Side-chain swaps in a nanobody against Josephin-2

The surface of Josephin-2 that this nanobody covers is largely helical, with neighbouring loops and strands contributing. It combines a hydrophobic patch of leucine, isoleucine and alanine with a tryptophan and several polar and charged side chains. All structures and binding effects described here are computed, not measured.

Target sequence: MSEGEVFHEKQRLELCAIHALNNVLQERVFTKETADDLCKRLAPQCVVNPHRSVLGTGNYDVNVIIAALQSRDLAAVWWDKRRTVQSLCVSKVQGFILNVPSKVSLGIVSLPLRRRHWLAVRQVDGQYYNLDSKLKSPVCIGGEAELRTFLSEQLSQDVAEMLLVVGREVEEDMSWLNSDDAAK

Starting nanobody: EVQLVESGGGVVQPGGSLRLSCAASGFTISRSFMYWYRQAAGIERELIAYIFPFDFVGYVDSVKGRFTISRDNSENTMYLQMNSLRAEDTGLYYCARSRRLIFIGTSSDGGIDHWGQGTLVTVSS

Computed backbone of the complex, before any changes:
């Protein structure tokens, strides 16, 4: 990846969680091998294969994502969808990892299967980008106003979820919420 | 404020069963890292089971196949169903919450931010 450009990993099938992690961190930190290690540490029930089939769930992947961020001295804050995105203190958040529904395709044919997909969003050089590994290249979202619109749209989907990627101090003091809302 | 209240402990014969409950208030258990720990006399508290968001569960080897962790989101309550109990299962059982994911085999209480009071399980003939 070139310095001074947006880092973007395109998806290999079944690895979207790893790509979202690397894309939100803007560097290749995690591999299938490191994800396997995390899975082995998570529980006796963790399948040795770190990714379940394309028809699996995000349940396993979310815990791998959270564990991976923790291994980098970061934290994941699970966004409460009852909150308005306006309550988010965007400047305190290093990035976003969203879980959204995704269609499965084979070439030009869209299969009648639905699965969950992890994608990353973060600011690079003052602009927010959709770094979804399914995209051919990063897609500029814009500034903070455009980001809030994008996040609101994604979260309006019934099954959508969002993790805030923050430093440990930000997680501990809850400064990812605007001070007005944090006092509530 | 966050509170965790365990119940369901008692005295049981070997081979018997007990169901522990952990009623949570002040937070939503379905979005939290929830744990069961136990402490036998003279031993450090040990993690025995956990349930994470999206019903991801795990167990230590000594209880796998005998214990089942679950939760009821409408009651905001976590459960531990303990079957085929053994004398070695005797101890205080605690429910716990962490904002961080805690791996099996790490320091047992380094990331726990709230503990219940504990409920005593005694397995004796």
């Amino acid at each position: 990846m070139s310095e001074g450009e947006v880092f973007h990993e395109k998806q290999r099938l079944e690895l979207c969680a790893i790509h979202a992690l690397n894309n939100v961190l803007q560097e290749r930190v995690f591999t299938k091998e490191t994800a396997d290690d995390l899975c082995k540490r998570l529980a006796p029930q963790c399948v040795v294969n770190p990714h379940r089939s394309v028809l699996g769930t995000g349940n396993y992947d979310v815990n791998v994502i959270i564990a991976a961020l923790q291994s980098r001295d970061l934290a994941a804050v699970w966004w409460d969808k009852r909150r308005t995105v306006q309550s988010l203190c965007v400047s305190k958040v290093q990035g976003f990892i969203l879980n959204v529904p995704s269609k499965v395709s084979l070439g030009i044919v869209s299969l009648p299967l639905r699965r969950r997909h992890w994608l990353a969003v973060r600011q690079v050089d003052g602009q927010y980008y959709n770094l979804d590994s399914k995209l051919k290249s990063p897609v500029c979202i814009g500034g903070e106003a455009e980001l809030r619109t994008f996040l609101s749209e994604q979260l309006s989907q019934d099954v959508a979820e969002m993790l805030l990627v923050v430093g440990r101090e930000v997680e501990e003091d809850m400064s990812w919420l605007n001070s007005d809302d944090a006092a509530k | 404020e966050v509170q965790l209240v365990e119940s369901g402990g008692g005295v049981v014969q070997p081979g018997g069963s007990l169901r522990l409950s952990c009623a949570a208030s002040g937070f939503t258990i379905s979005r939290s890292f929830m744990y069961w720990y136990r402490q036998a006399a003279g031993i450090e508290r040990e993690l025995i089971a956990y349930i994470f968001p999206f019903d991801f569960v795990g167990y230590v080897d000594s209880v796998k196949g005998r214990f089942t962790i679950s939760r009821d989101n409408s009651e905001n309550t976590m459960y531990l169903q303990m079957n085929s109990l053994r004398a070695e299962d005797t101890g205080l059982y605690y429910c716990a919450r962490s904002r961080r994911l805690i791996f099996i085999g790490t320091s047992s209480d380094g990331g726990i931010d709230h503990w219940g009071q504990g409920t005593l399980v005694t397995v004796s003939s």

Numbering runs sequentially along each chain and follows no antibody scheme. Each round applies one or more swaps to the current lead, the best design so far, beginning with the starting nanobody.

1. V57I enlarges a CDR2 valine that has no stable contact with the target. Predicted binding is essentially unchanged, and the swap is dropped. The nanobody shifts, but the isoleucine only grazes target A43, probably too little contact to matter.

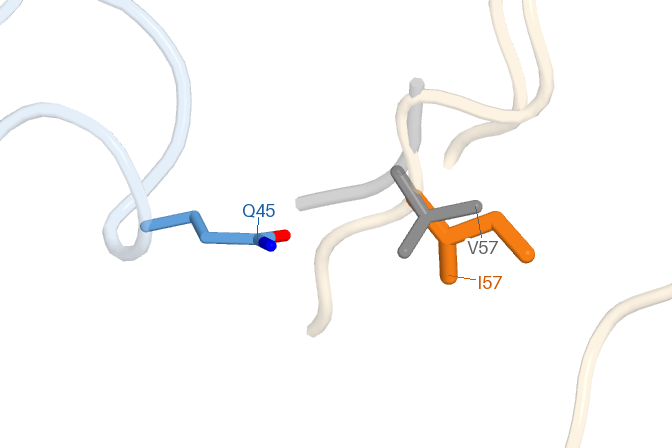
V57I near target Q45, with the old side chain gray, the new one orange and target residues blue. These views use one predicted model apiece and draw its polar contacts as dashes; the discussion ignores those that don't recur across predictions.

2. F54H replaces a CDR2 phenylalanine lying against target V62, W78 and E161. The swap is predicted to boost binding and enters the current lead. Histidine keeps only the V62 contact, so contacts alone do not explain the gain. A smaller, more polar ring may better suit a site near the target's acidic D61 and E161.

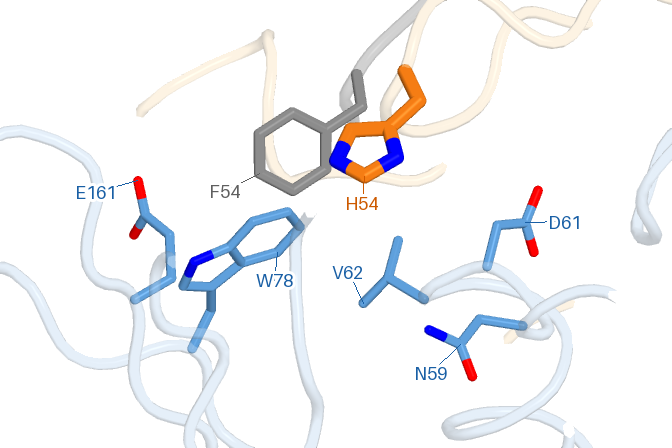
F54H among target N59, D61, V62, W78 and E161.

3. R100N alters a CDR3 arginine that rests against target R168 despite their shared positive charge. The variant is predicted to bind far more weakly and is set aside. It cannot be placed reliably on the target, suggesting that the arginine supplies something that outweighs any repulsion.

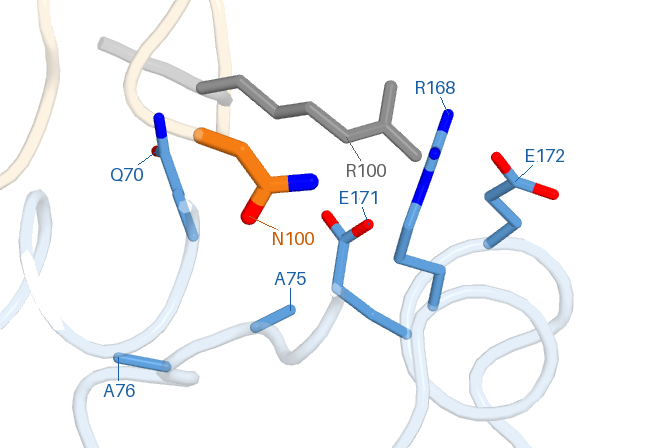
R100N overlaid on the current lead's pose, near target Q70, R168 and E171.

4. R100Q puts a longer amide in place of the same arginine beside target R168. This is expected to hurt badly, so the arginine stays. No dependable binding mode emerges, and the extra reach over asparagine apparently does not compensate.

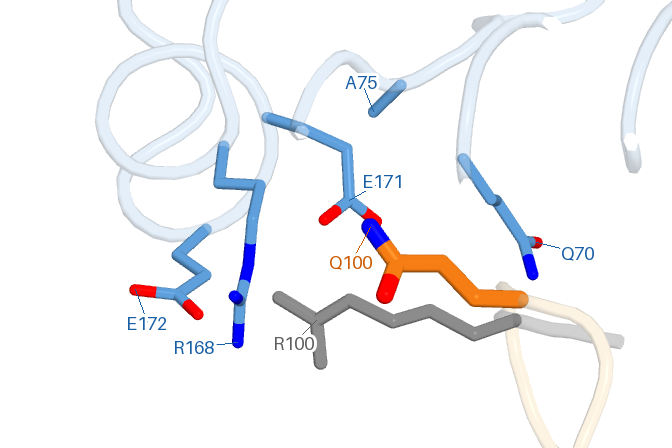
R100Q superimposed on the current lead's pose, beside target Q70, R168 and E171.

5. R100A trims the side chain touching target R168 to a methyl group. The swap is expected to reduce affinity sharply and is not kept. The nanobody's placement is again uncertain, which points to the loss of arginine as the problem more than to the amides.

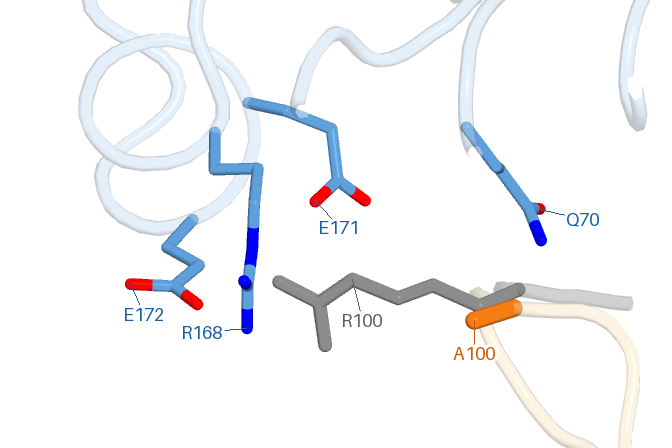
R100A laid onto the current lead's pose, with target Q70, R168, E171 and E172.

6. R100H exchanges the arginine next to target R168 for a small polar ring. It is predicted to diminish binding, and the current lead stands. Histidine forms a hydrogen bond with target E171, which may be why it costs less than the amides or alanine.

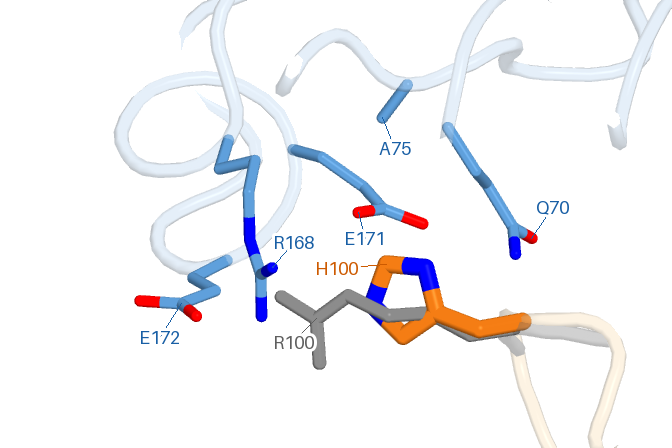
R100H with target Q70, A75, R168, E171 and E172.

7. F56H+R100W changes both a CDR2 phenylalanine touching target L42, A43, P50 and H51 and the arginine beside target R168. Expected affinity stays about level, and neither swap is carried forward. The histidine only brushes target L42, A43 and N63, while the tryptophan lies across target Q70, L74, A75 and R168. Binder L101 also gains contact with target I66 and A67. Added packing in CDR3 may offset a loss in CDR2, but neither swap is tested alone.

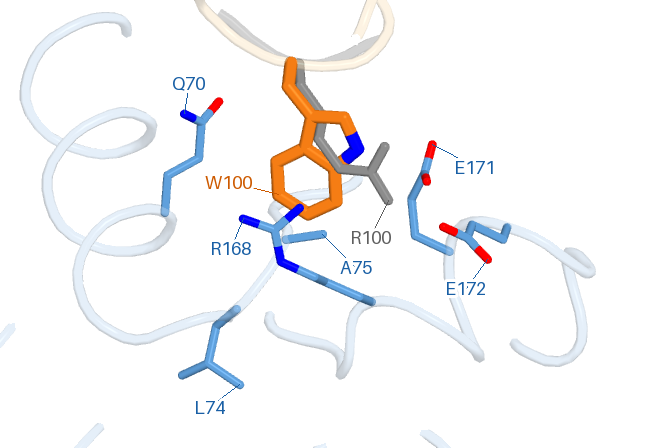
R100W among target Q70, L74, A75 and R168.

8. L101I reshapes a CDR3 leucine that touches target L42 and hydrogen-bonds through its backbone to target Q70. The variant is predicted to bind more tightly and becomes the current lead. Isoleucine keeps both interactions and adds target I66 and A67, although binder H54 loses its contact with target V62. Branching closer to the backbone seems to fit this hydrophobic patch better.

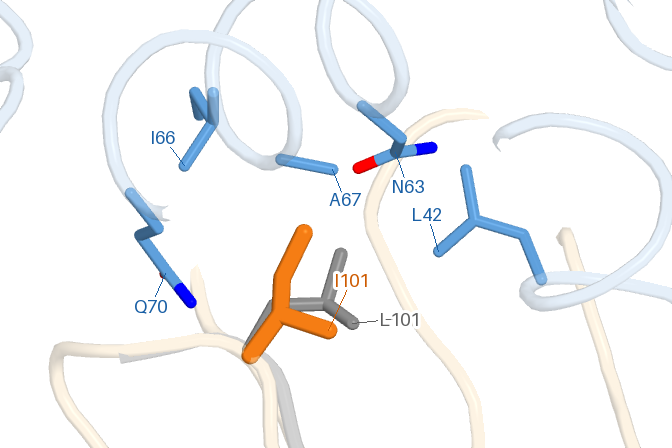
L101I beside target L42, N63, I66, A67 and Q70.

9. P53L+I101K replaces a CDR2 proline, which sits against target W78 and makes a backbone hydrogen bond to target N63, along with the isoleucine on target L42, I66 and A67. The pair is predicted to diminish binding greatly and is discarded. No reliable complex results. Burying a charge in the hydrophobic patch is a plausible cause, as is losing the proline's rigidity.

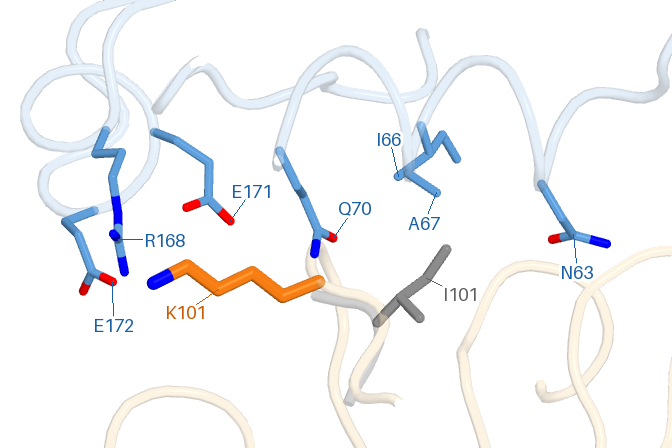
I101K overlaid on the current lead's pose, near target N63, I66, A67 and Q70.

10. F103L removes a CDR3 aromatic ring that leans on target R41 and L42. Though conservative, the swap is expected to hurt severely, and phenylalanine is retained. Leucine reaches the same residues, so the contacts leave the drop unexplained. A broad, flat ring may cover them more fully.

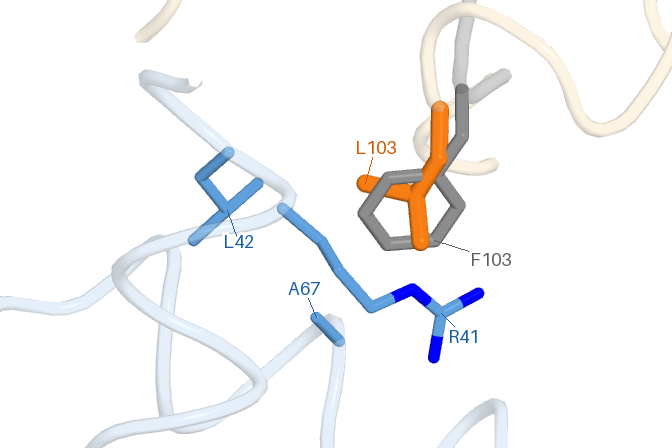
F103L next to target R41, L42 and A67.

11. R99G removes the CDR3 side chain that forms a salt bridge with target E171. The resulting nanobody is predicted to bind much more weakly and is not pursued. It has no well-defined position on the target, possibly because the charge pair is gone and glycine loosens the loop.

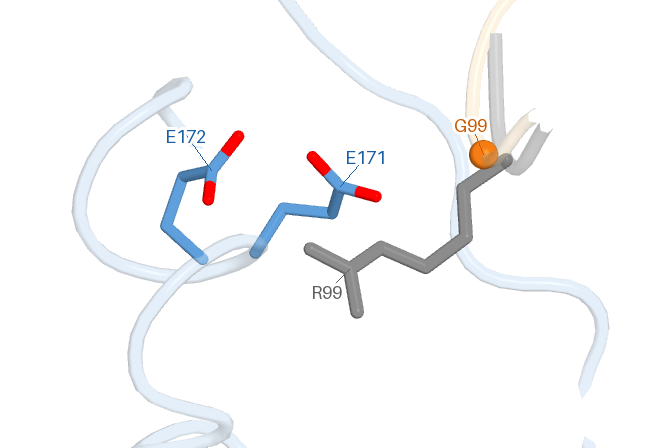
R99G laid onto the current lead's pose, beside target E171 and E172.

12. F56S+R100D replaces the phenylalanine on target L42, A43, P50 and H51 and the arginine that now touches target Q70 near R168. Together they are expected to reduce affinity steeply, and both are dropped. The modelled placement is unreliable. An acid might seem a natural partner for target R168, but any attraction apparently fails to make up for what the two larger side chains provide.

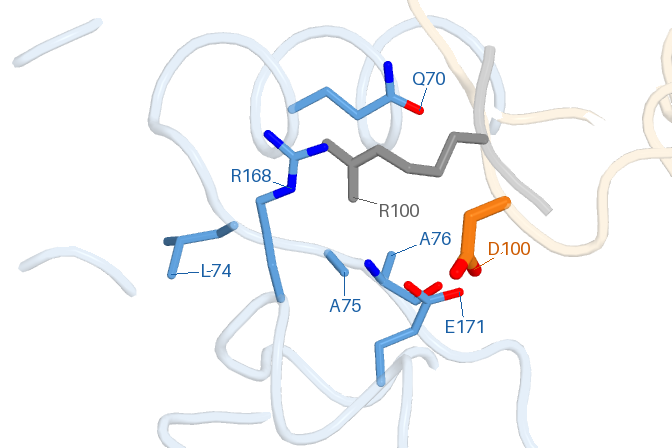
R100D superimposed on the current lead's pose, near target Q70, R168 and E171.

13. F56I+G58A changes the same phenylalanine on target L42, A43, P50 and H51, plus a CDR2 glycine that skims target Q45. This pair is expected to enhance affinity greatly, and both swaps join the current lead. The isoleucine packs against target L42 alone, and the alanine lightly meets target L42, P44 and Q45. Binder Y59 gains a backbone hydrogen bond to target Q45 and binder I104 reaches target P44, while binder F52 leaves target N63. The nanobody may settle more closely against this target loop, though neither swap can be credited separately.

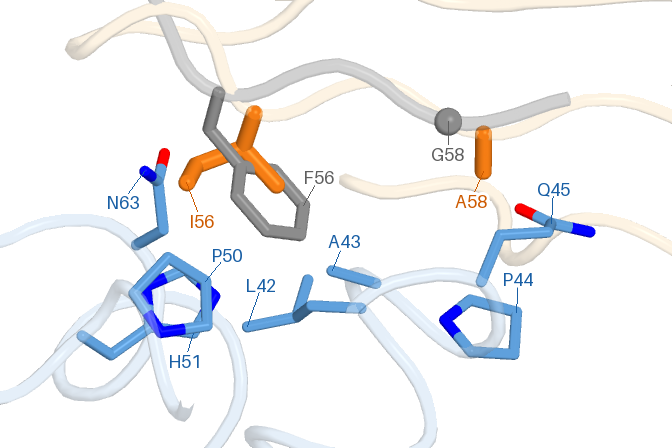
F56I+G58A with target L42, A43, P44, Q45, P50 and H51.

14. P53N+I101M substitutes the proline at target W78 and N63 and the isoleucine on target L42, I66 and A67. The variant is predicted to bind more weakly, leaving the current lead in place. Asparagine trades target W78 for V62 and adds a hydrogen bond to N63, while methionine keeps the isoleucine's partners and also meets N63. Binder Y50 gains a hydrogen bond to the backbone of target R41, and binder A58 replaces I104 against target P44. Greater flexibility at the swapped positions may cost more than the new contacts return.

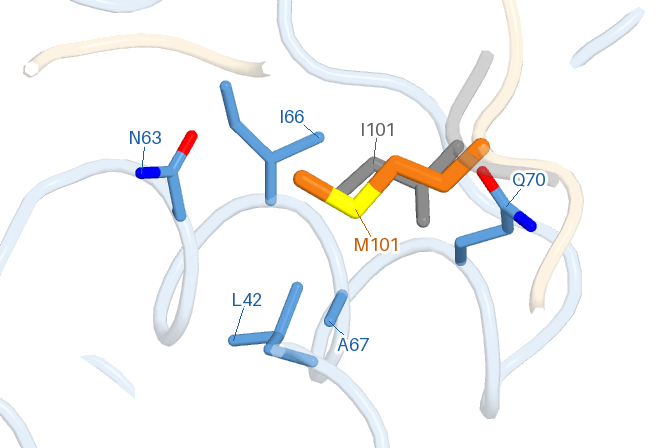
I101M among target L42, N63, I66, A67 and Q70.

15. R100Y puts a phenol ring where arginine lies against target R168. The swap is predicted to diminish binding heavily and is left out. The nanobody docks differently, with the tyrosine against target H51 and N63, suggesting that an aromatic ring here is not enough to hold the earlier arrangement.

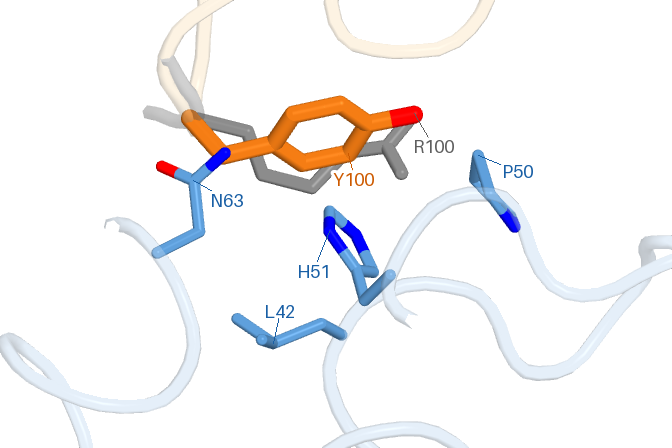
R100Y near target L42, P50, H51 and N63, with the old binder laid onto the new pose.

16. F33K+I101Q replaces a CDR1 phenylalanine touching target I66 and the isoleucine on target L42, I66 and A67. The combination is expected to hurt a great deal and is not adopted. It yields no trustworthy pose. Both swaps bring polar groups to a hydrophobic surface, a likely penalty that cannot be divided between them.

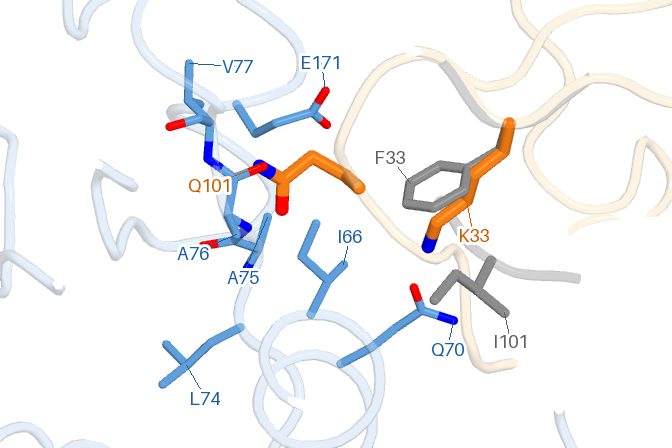
F33K+I101Q overlaid on the current lead's pose, near target I66, Q70, L74 and A75.

The best design overall comes from round 13 and carries F54H+F56I+G58A+L101I. It is predicted to bind far more tightly than the starting nanobody, and its interface is modelled with confidence.

Final nanobody: EVQLVESGGGVVQPGGSLRLSCAASGFTISRSFMYWYRQAAGIERELIAYIFPHDIVAYVDSVKGRFTISRDNSENTMYLQMNSLRAEDTGLYYCARSRRIIFIGTSSDGGIDHWGQGTLVTVSS

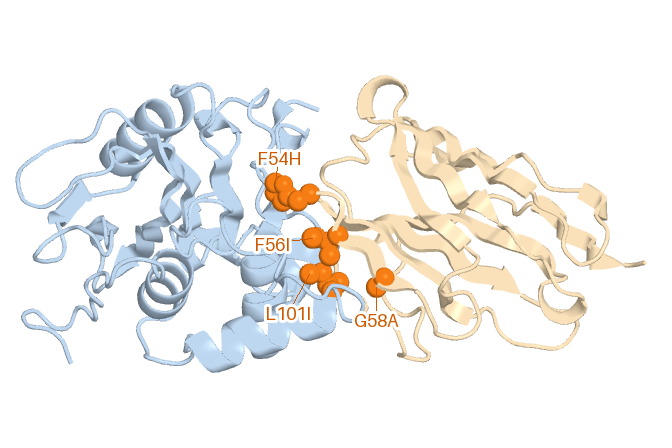
The whole final complex, with the target pale blue, the binder pale orange and side chains that differ from the start as orange spheres.

The predictions favor a binder that covers target L42, I66 and A67 with nonpolar side chains of the right shape. On the binder, that means isoleucine over leucine at 101 and phenylalanine over leucine at 103, with F33 and F52 adding to the cover. In CDR2 they favor histidine at 54, and isoleucine at 56 together with alanine at 58. With that pair present, binder Y59, K64 and I104 engage the target loop at P44 and Q45.

Around this patch, the favored design keeps salt bridges from binder R99 to target E171 and from binder R31, which is never varied, to target E161. Binder R31 and P53 also cover target W78. Arginine remains preferred at binder position 100 despite the nearby positive charge: every single swap tried there is predicted to weaken binding, and tryptophan only draws level as part of a pair. The predictions argue against shortening binder R99 or R100 and, less firmly because the evidence comes from paired swaps, against replacing binder P53 or putting polar or charged side chains at binder positions 33 and 101.